User: A phenylalanine in a loop stands out at the binding site of this target, a DUF6916 domain-containing protein from Skermanella.

Target: MTDASPDLLVTENFTPLIGQQFSIIHPEVPAEFTLRLTSTYDPSKGASHPKFRKPLTLLFRGPAEPLLLEGAYDIQTEGFGPVRLHIVPTQTPDREENGMGYHICIN

Starting nanobody: QVQLQESGGGLVQPGGSLRLSCAASGSTFGILVMGWYRQAPGKQRELVAAIAIGGGTNYADSVKGRFTISRDNAKNTVYLQMNSLKPEDTAVYYCTAIDLRELILYWGQGTQVTVSS

Folding the sequences together gives this model.
Amino acid sequence: MTDASPDLLVTENFTPLIGQQFSIIHPEVPAEFTLRLTSTYDPSKGASHPKFRKPLTLLFRGPAEPLLLEGAYDIQTEGFGPVRLHIVPTQTPDREENGMGYHICIN
Amino acid sequence: QVQLQESGGGLVQPGGSLRLSCAASGSTFGILVMGWYRQAPGKQRELVAAIAIGGGTNYADSVKGRFTISRDNAKNTVYLQMNSLKPEDTAVYYCTAIDLRELILYWGQGTQVTVSS
Repeated sequence: MTDASPDLLVTENFTPLIGQQFSIIHPEVPAEFTLRLTSTYDPSKGASHPKFRKPLTLLFRGPAEPLLLEGAYDIQTEGFGPVRLHIVPTQTPDREENGMGYHICIN
Repeated sequence: QVQLQESGGGLVQPGGSLRLSCAASGSTFGILVMGWYRQAPGKQRELVAAIAIGGGTNYADSVKGRFTISRDNAKNTVYLQMNSLKPEDTAVYYCTAIDLRELILYWGQGTQVTVSS
């Protein structure tokens, strides 16, 4: 039997994934396009009101070009996926140096 | 749905070793991270170790160098090798899994580890 507790799903659960790369399955996305998980963020961390907990956020970097538009995409890596997730590009001032930023909200 | 089954707990003397196993079954396609939490009497559950699909690991400071997490992706099974056990490692150990499709942390039923002379 499985049990789920929202209070125990925290950013430290995702620490082992930092650096993990995922590919995207889409006809118009190059096969070599990957997203690399760079950090996780809990926007409710430091918030004083638990019942308004905001979703955990996974932050990624991809190539500087092409840009993925906001939408639902199938992502995968060896042993995982394909799983359809909503991906949102983020404002990325250092895009040319460090690639384009994206996020996926969890919860 | 994902089901987690732990095994390998028991009674051991200080300095001894145990190996815990956890097999995941069901719809495991979306599992990215598996790991172990533990809960000692009167304390909150704490993360012990976690391992990602790609092999990345994380350990609590209190177990680094003594515990090793590993996984067999073909069997959807994770292992926790616990060496140099101390009385303070006494706890119920819970297998966990994170499934991105359902955005939840799955828990097993737990297995008791007791370190006592």

How does the nanobody meet that residue?

Model: That is target F80, which binder L32 and L100 both touch. The nanobody also covers a helix around target P16 and L17. Numbering is sequential along each chain, and every mutation is in the binder. All structures and outcomes here are computed, with none measured in a lab.

User: A52 in CDR2 rests on target P16 and L17. What does A52D do?

Model: Predicted affinity is far lower, and no reliable pose emerges. A carboxylate probably cannot afford to shed its water against these nonpolar residues. The starting design remains the running best.

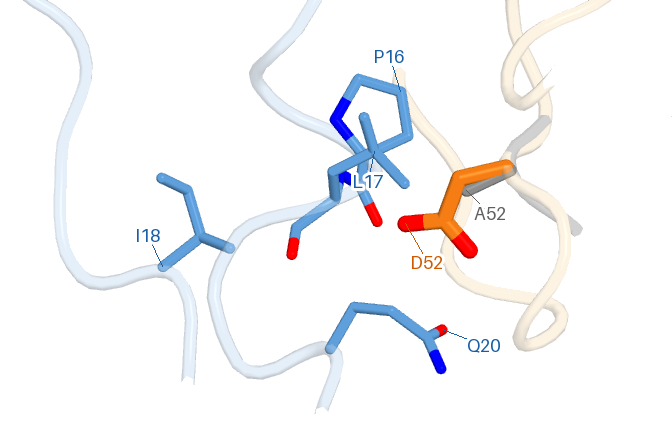
A52D near target P16 and L17, with the old side chain gray, the new one orange and target residues blue. Only one of the repeated predictions is pictured each time, with dashes for its possible hydrogen bonds; only those that persist from model to model count as bonds in the text.

User: And N58D? This CDR2 asparagine lies against target T15 and P16.

Model: It is a better predicted binder and becomes the running best. D58 keeps both contacts, while binder V33 reaches target P16 and binder W107 hydrogen-bonds to target D7. The local contacts don't explain the gain.

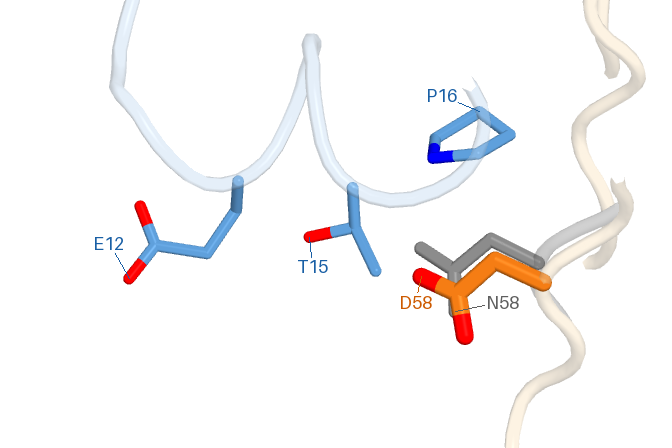
N58D beside target E12, T15 and P16.

User: What about I104Q, where CDR3 only grazes target L9?

Model: It is predicted to be harmless but no help, so I104 stays. Glutamine grazes the same residue, suggesting that little depends on this side chain.

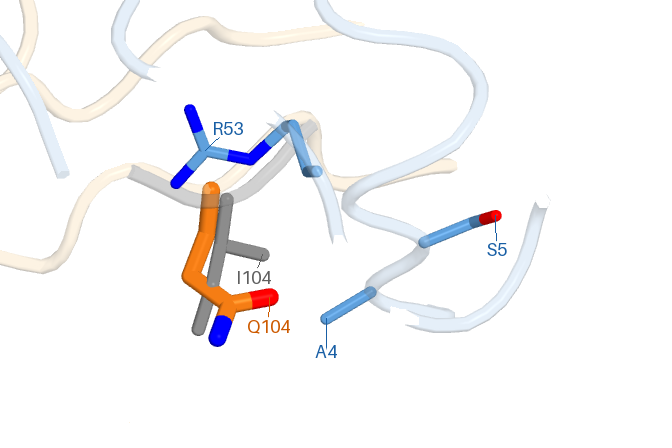
I104Q with target A4, S5 and R53.

User: R101 in CDR3 leans on target V83. How does R101E fare?

Model: The calculation strongly disfavors it and finds no dependable pose. Glutamate reverses the charge and shortens the chain that lies on the valine, and either could matter.

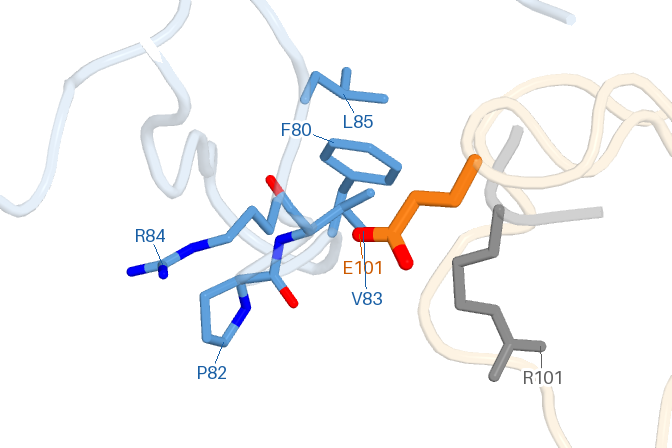
R101E near target P82, V83 and R84.

User: F29 in CDR1 touches target G81 and V83, with a backbone hydrogen bond to G81. What follows from F29Q?

Model: Predicted affinity is about level, and the mutation is not kept. The ring's packing disappears but the backbone bond survives, so that bond may be what this position mainly offers.

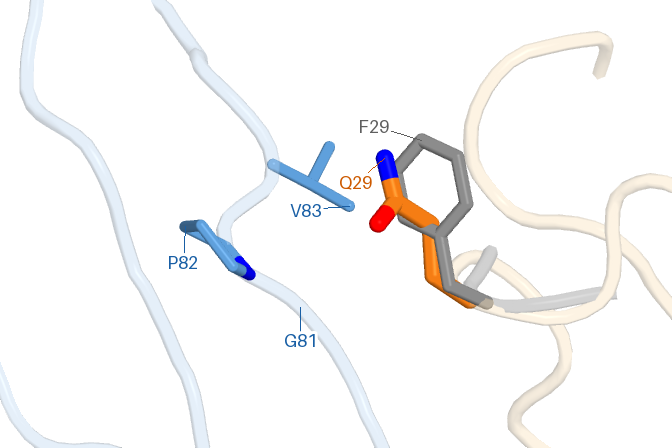
F29Q beside target G81, P82 and V83.

User: L32 in CDR1 sits among target L17, F22 and F80. What happens with L32R?

Model: It is predicted to bind far more weakly, with no credible pose. That hydrophobic cluster likely offers nothing to compensate a buried charge.

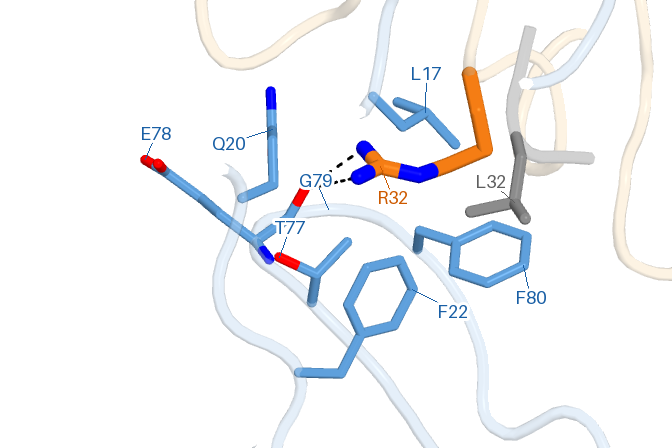
L32R among target L17, F22 and F80.

User: L32D/L105K changes that same leucine and a CDR3 leucine touching target D7. What is the result?

Model: This is a much poorer predicted binder, without a trustworthy pose. Another charge at 32 is a plausible cause, though the lysine's share cannot be separated.

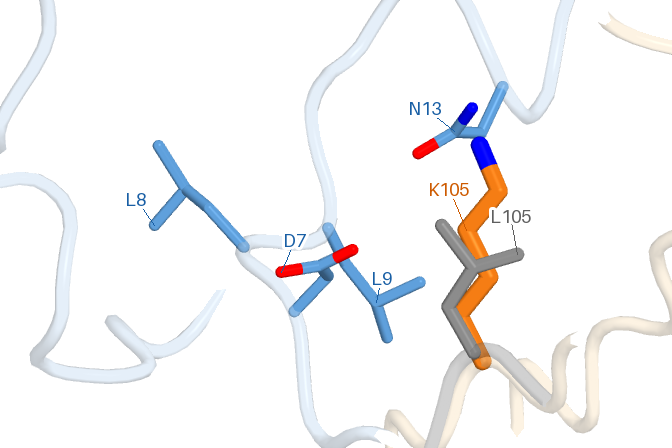
L105K near target D7, L8 and L9.

User: How about L100Y? This CDR3 leucine contacts target F80 and I106.

Model: It is predicted to be very harmful, and the complex has no convincing pose. Tyrosine may be too bulky here, or its hydroxyl may lack a partner.

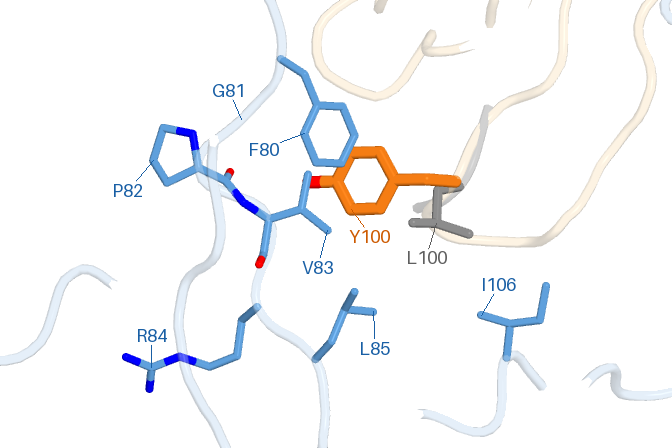
L100Y near target F80, L85 and I106.

User: D58 lies on target T15 and P16. What does D58L give?

Model: Predicted affinity is lower, so D58 stays. Leucine holds only T15, and the contacts that binder V33 and W107 gained with N58D vanish, although CDR3 picks up target F14 and L56. A small polar residue seems to suit this spot better.

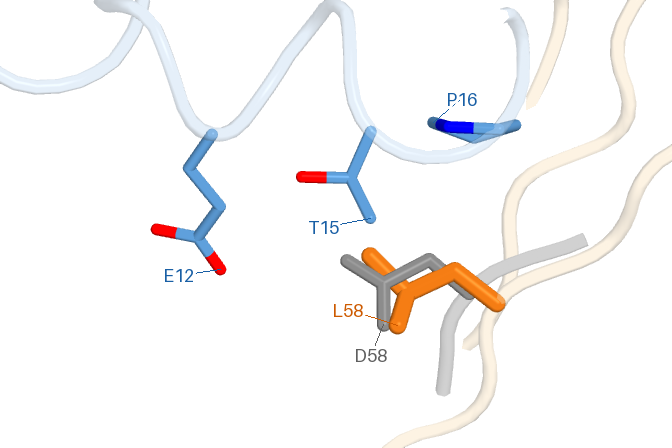
D58L beside target T15 and P16.

User: In G56N/L103S, the CDR2 glycine brushes target P16, while the CDR3 leucine touches target I106 and N107 and hydrogen-bonds through its backbone to target R53. How does the pair do?

Model: It is heavily disfavored by the calculation, which settles on no reliable pose. Either mutation could be responsible.

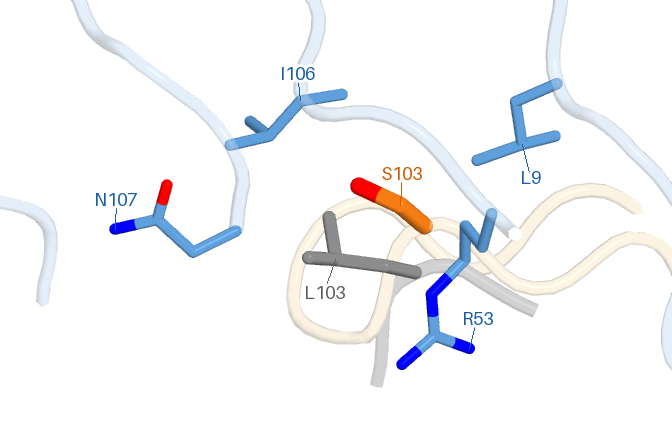
L103S near target R53, I106 and N107.

User: And G56S/L105F, at the glycine by target P16 and the leucine on target D7?

Model: Predicted binding is much weaker, again with no credible pose. The CDR2 turn may need glycine's backbone freedom, but the phenylalanine could also be at fault.

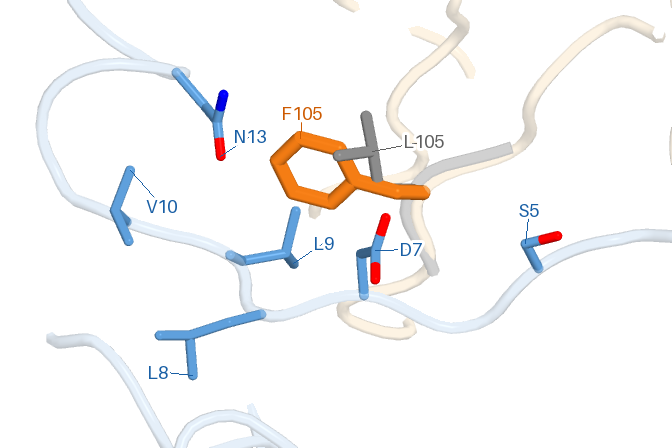
L105F near target D7, L8 and L9.

User: F29S/I53V/L105M alters the residue on target G81 and V83, a CDR2 isoleucine on target G79 and F80, and the leucine on target D7. What comes of it?

Model: It is predicted to bind more tightly and becomes the running best. S29 retains the backbone bond, and V53 still touches target F80. M105 packs against target L8 and makes a backbone hydrogen bond with target S5. Binder R101 now bonds to the backbone of target P82, while binder W107 loses its bond to target D7. The new bonds may help, but no single mutation can be credited.

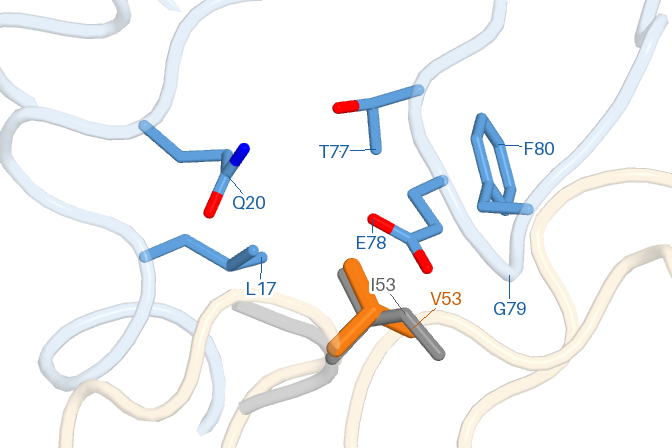
I53V near target G79 and F80.

User: What about I98R/L103N/Y106K in CDR3? I98 touches target L9 and N13, L103 touches target I106, and Y106 touches target T2 and A4.

Model: Predicted affinity is far lower. The pose shifts, R98 meets target F14 near the like-charged target R53, and K106 has no lasting contact. N103 hydrogen-bonds to target R53, K54 and N107, but binder R101 loses its bond to target P82. Charge repulsion may contribute, so more hydrogen bonds need not mean a better design.

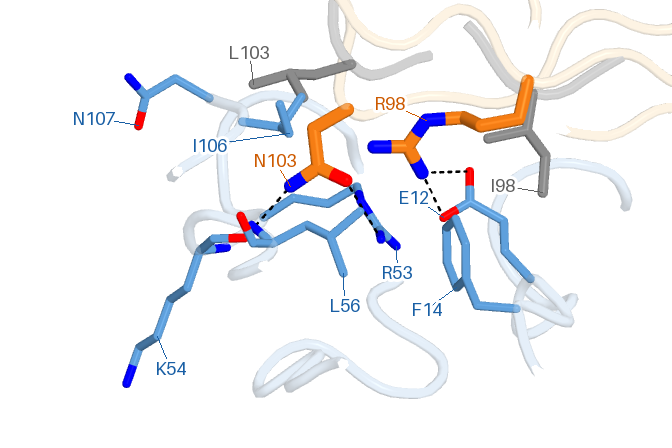
L103N and I98R with target F14, R53, K54 and N107.

User: G54 in CDR2 has a backbone hydrogen bond to target Q20, I98 lies on target L9 and N13, and L100 nestles among target F14, F80, L85 and I106. How does G54P/I98H/L100P fare?

Model: It is a far poorer predicted binder, lacking any dependable pose. Prolines restrict the backbone and remove its hydrogen-bond donor, so both loops could be distorted, though the three effects are entangled.

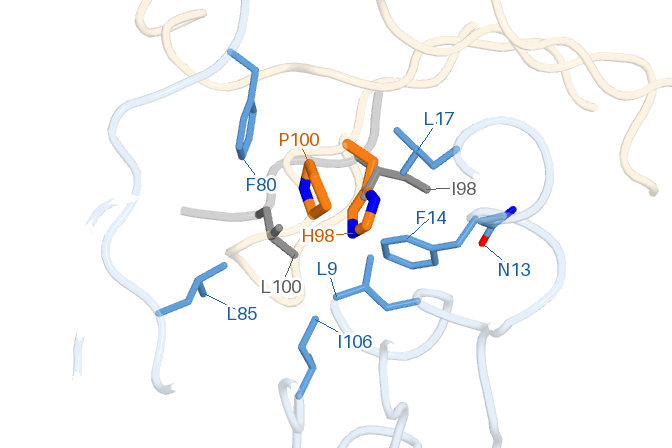
L100P and I98H near target L9, F14, F80 and I106.

User: And V53A/G56R/I104S? V53 touches target F80, G56 skims target P16, and I104 now rests on target S5 and P6.

Model: The calculation strongly disfavors it. A53 keeps F80, R56 lies on P16, and S104 only brushes target L9. Binder R45 gains a salt bridge with target D7, but binder G54 loses its bond to target Q20, which hints at a disturbed CDR2 turn.

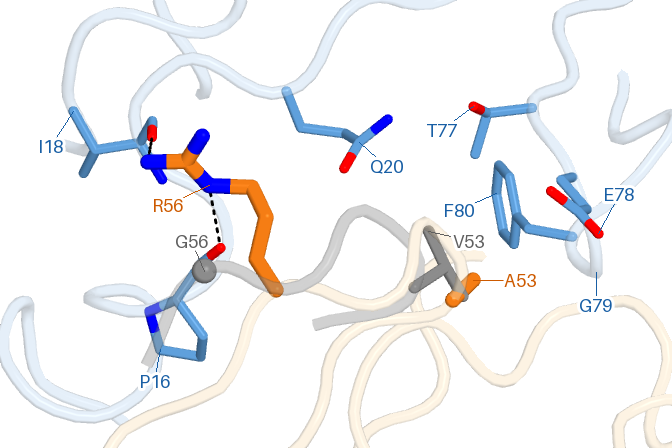
V53A and G56R near target P16, Q20 and F80.

User: I104F/Y106F changes the residues on target S5 and P6 and on target T2 and A4. What is the effect?

Model: Predicted affinity hardly moves, and the running best stands. F104 merely grazes target L9 and F106 makes no persistent contact, so those contacts with the target's N-terminus appear dispensable.

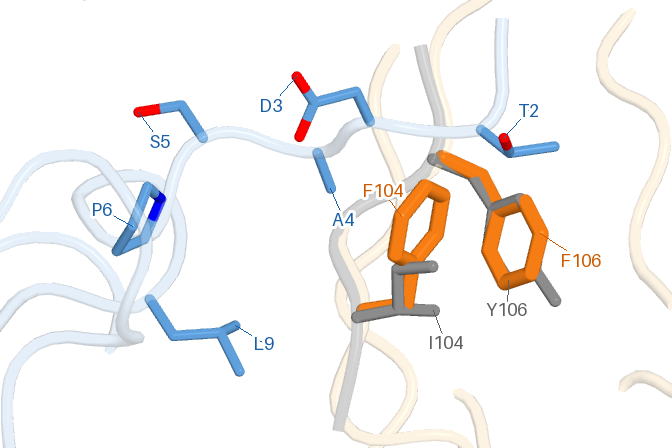
I104F and Y106F beside target T2, A4, S5 and P6.

User: G56 and T57 both skim target P16. What does G56E/T57V do?

Model: It is predicted to be very harmful, with no reliable pose. Every variant replacing G56 has fared badly, which suggests the glycine matters, although each carries other mutations too.

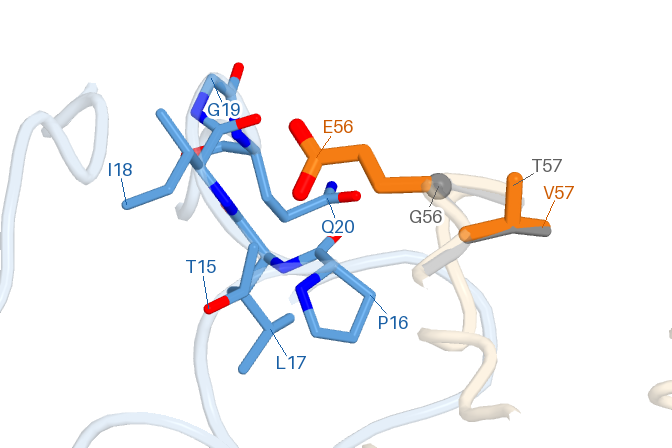
G56E and T57V near target T15, P16 and L17.

User: How does L32W do, replacing the leucine among target L17, F22 and F80?

Model: It is predicted to bind about as tightly, and L32 stays. Tryptophan keeps F22 and F80 and adds target I75, T77 and V83, but it gives up L17, and binder L100 loses F80. The cluster seems to accept bulk more readily than charge.

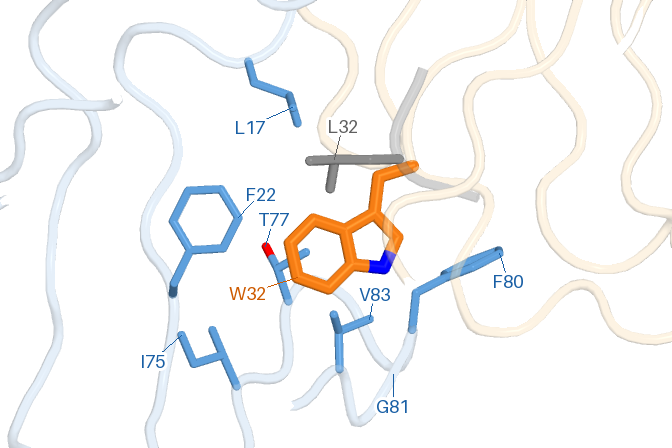
L32W among target F22, I75, T77, F80 and V83.

User: What about I98L/L103S, with I98 on target L9 and N13 and L103 on target I106?

Model: Predicted affinity is higher, making this the running best. L98 keeps both contacts and adds target F14, while S103 only brushes target L9, I106 and N107. A closer fit at 98 is plausible but not isolated. Since serine is tolerated here, G56N becomes the likelier culprit in G56N/L103S.

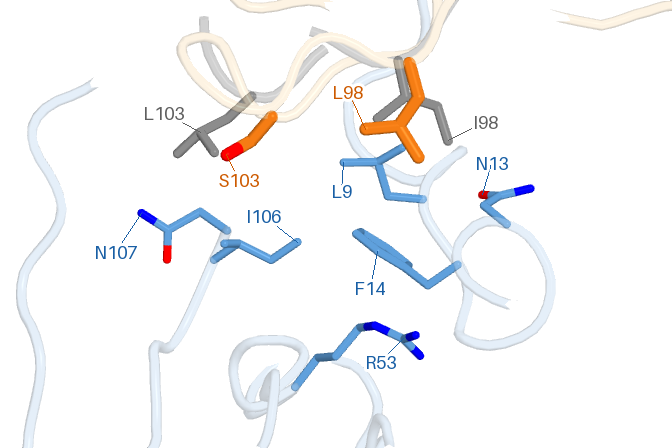
I98L and L103S near target L9, N13, F14 and I106.

User: Which design is best overall?

Model: The one carrying F29S/I53V/N58D/I98L/L103S/L105M. It is a far better predicted binder than the start, and its interface is modelled with confidence.

Final nanobody: QVQLQESGGGLVQPGGSLRLSCAASGSTSGILVMGWYRQAPGKQRELVAAIAVGGGTDYADSVKGRFTISRDNAKNTVYLQMNSLKPEDTAVYYCTALDLRESIMYWGQGTQVTVSS

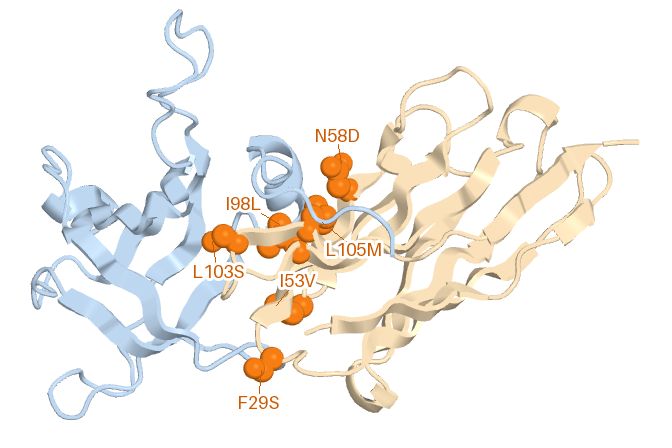
The final complex, with the target pale blue, the binder pale orange and side chains that differ from the start as orange spheres.

User: What does this target want from a binder?

Model: The predictions favor a nonpolar core. Binder position 32 suits leucine or tryptophan against target F22 and F80, and position 100 suits leucine among target F14, F80, L85 and I106. Binder V33 and a small A52 cover target P16 and L17, V53 touches target F80, and L98 reaches target L9 and F14.

Around that core, they favor aspartate at binder 58 and arginine at 101. The hydrogen bonds to preserve run from binder Y37 to target N13, from the G54 backbone to target Q20, and from the backbone at 29 to target G81. Side chains at binder 29, 103 and 104 have more latitude.

The calculation disfavors charge at binder 32, aspartate at 52, leucine at 58, tyrosine at 100 and glutamate at 101. Replacing G56, putting arginine at 98 and placing prolines at 54 or 100 also look risky, though that evidence comes only from combined mutations.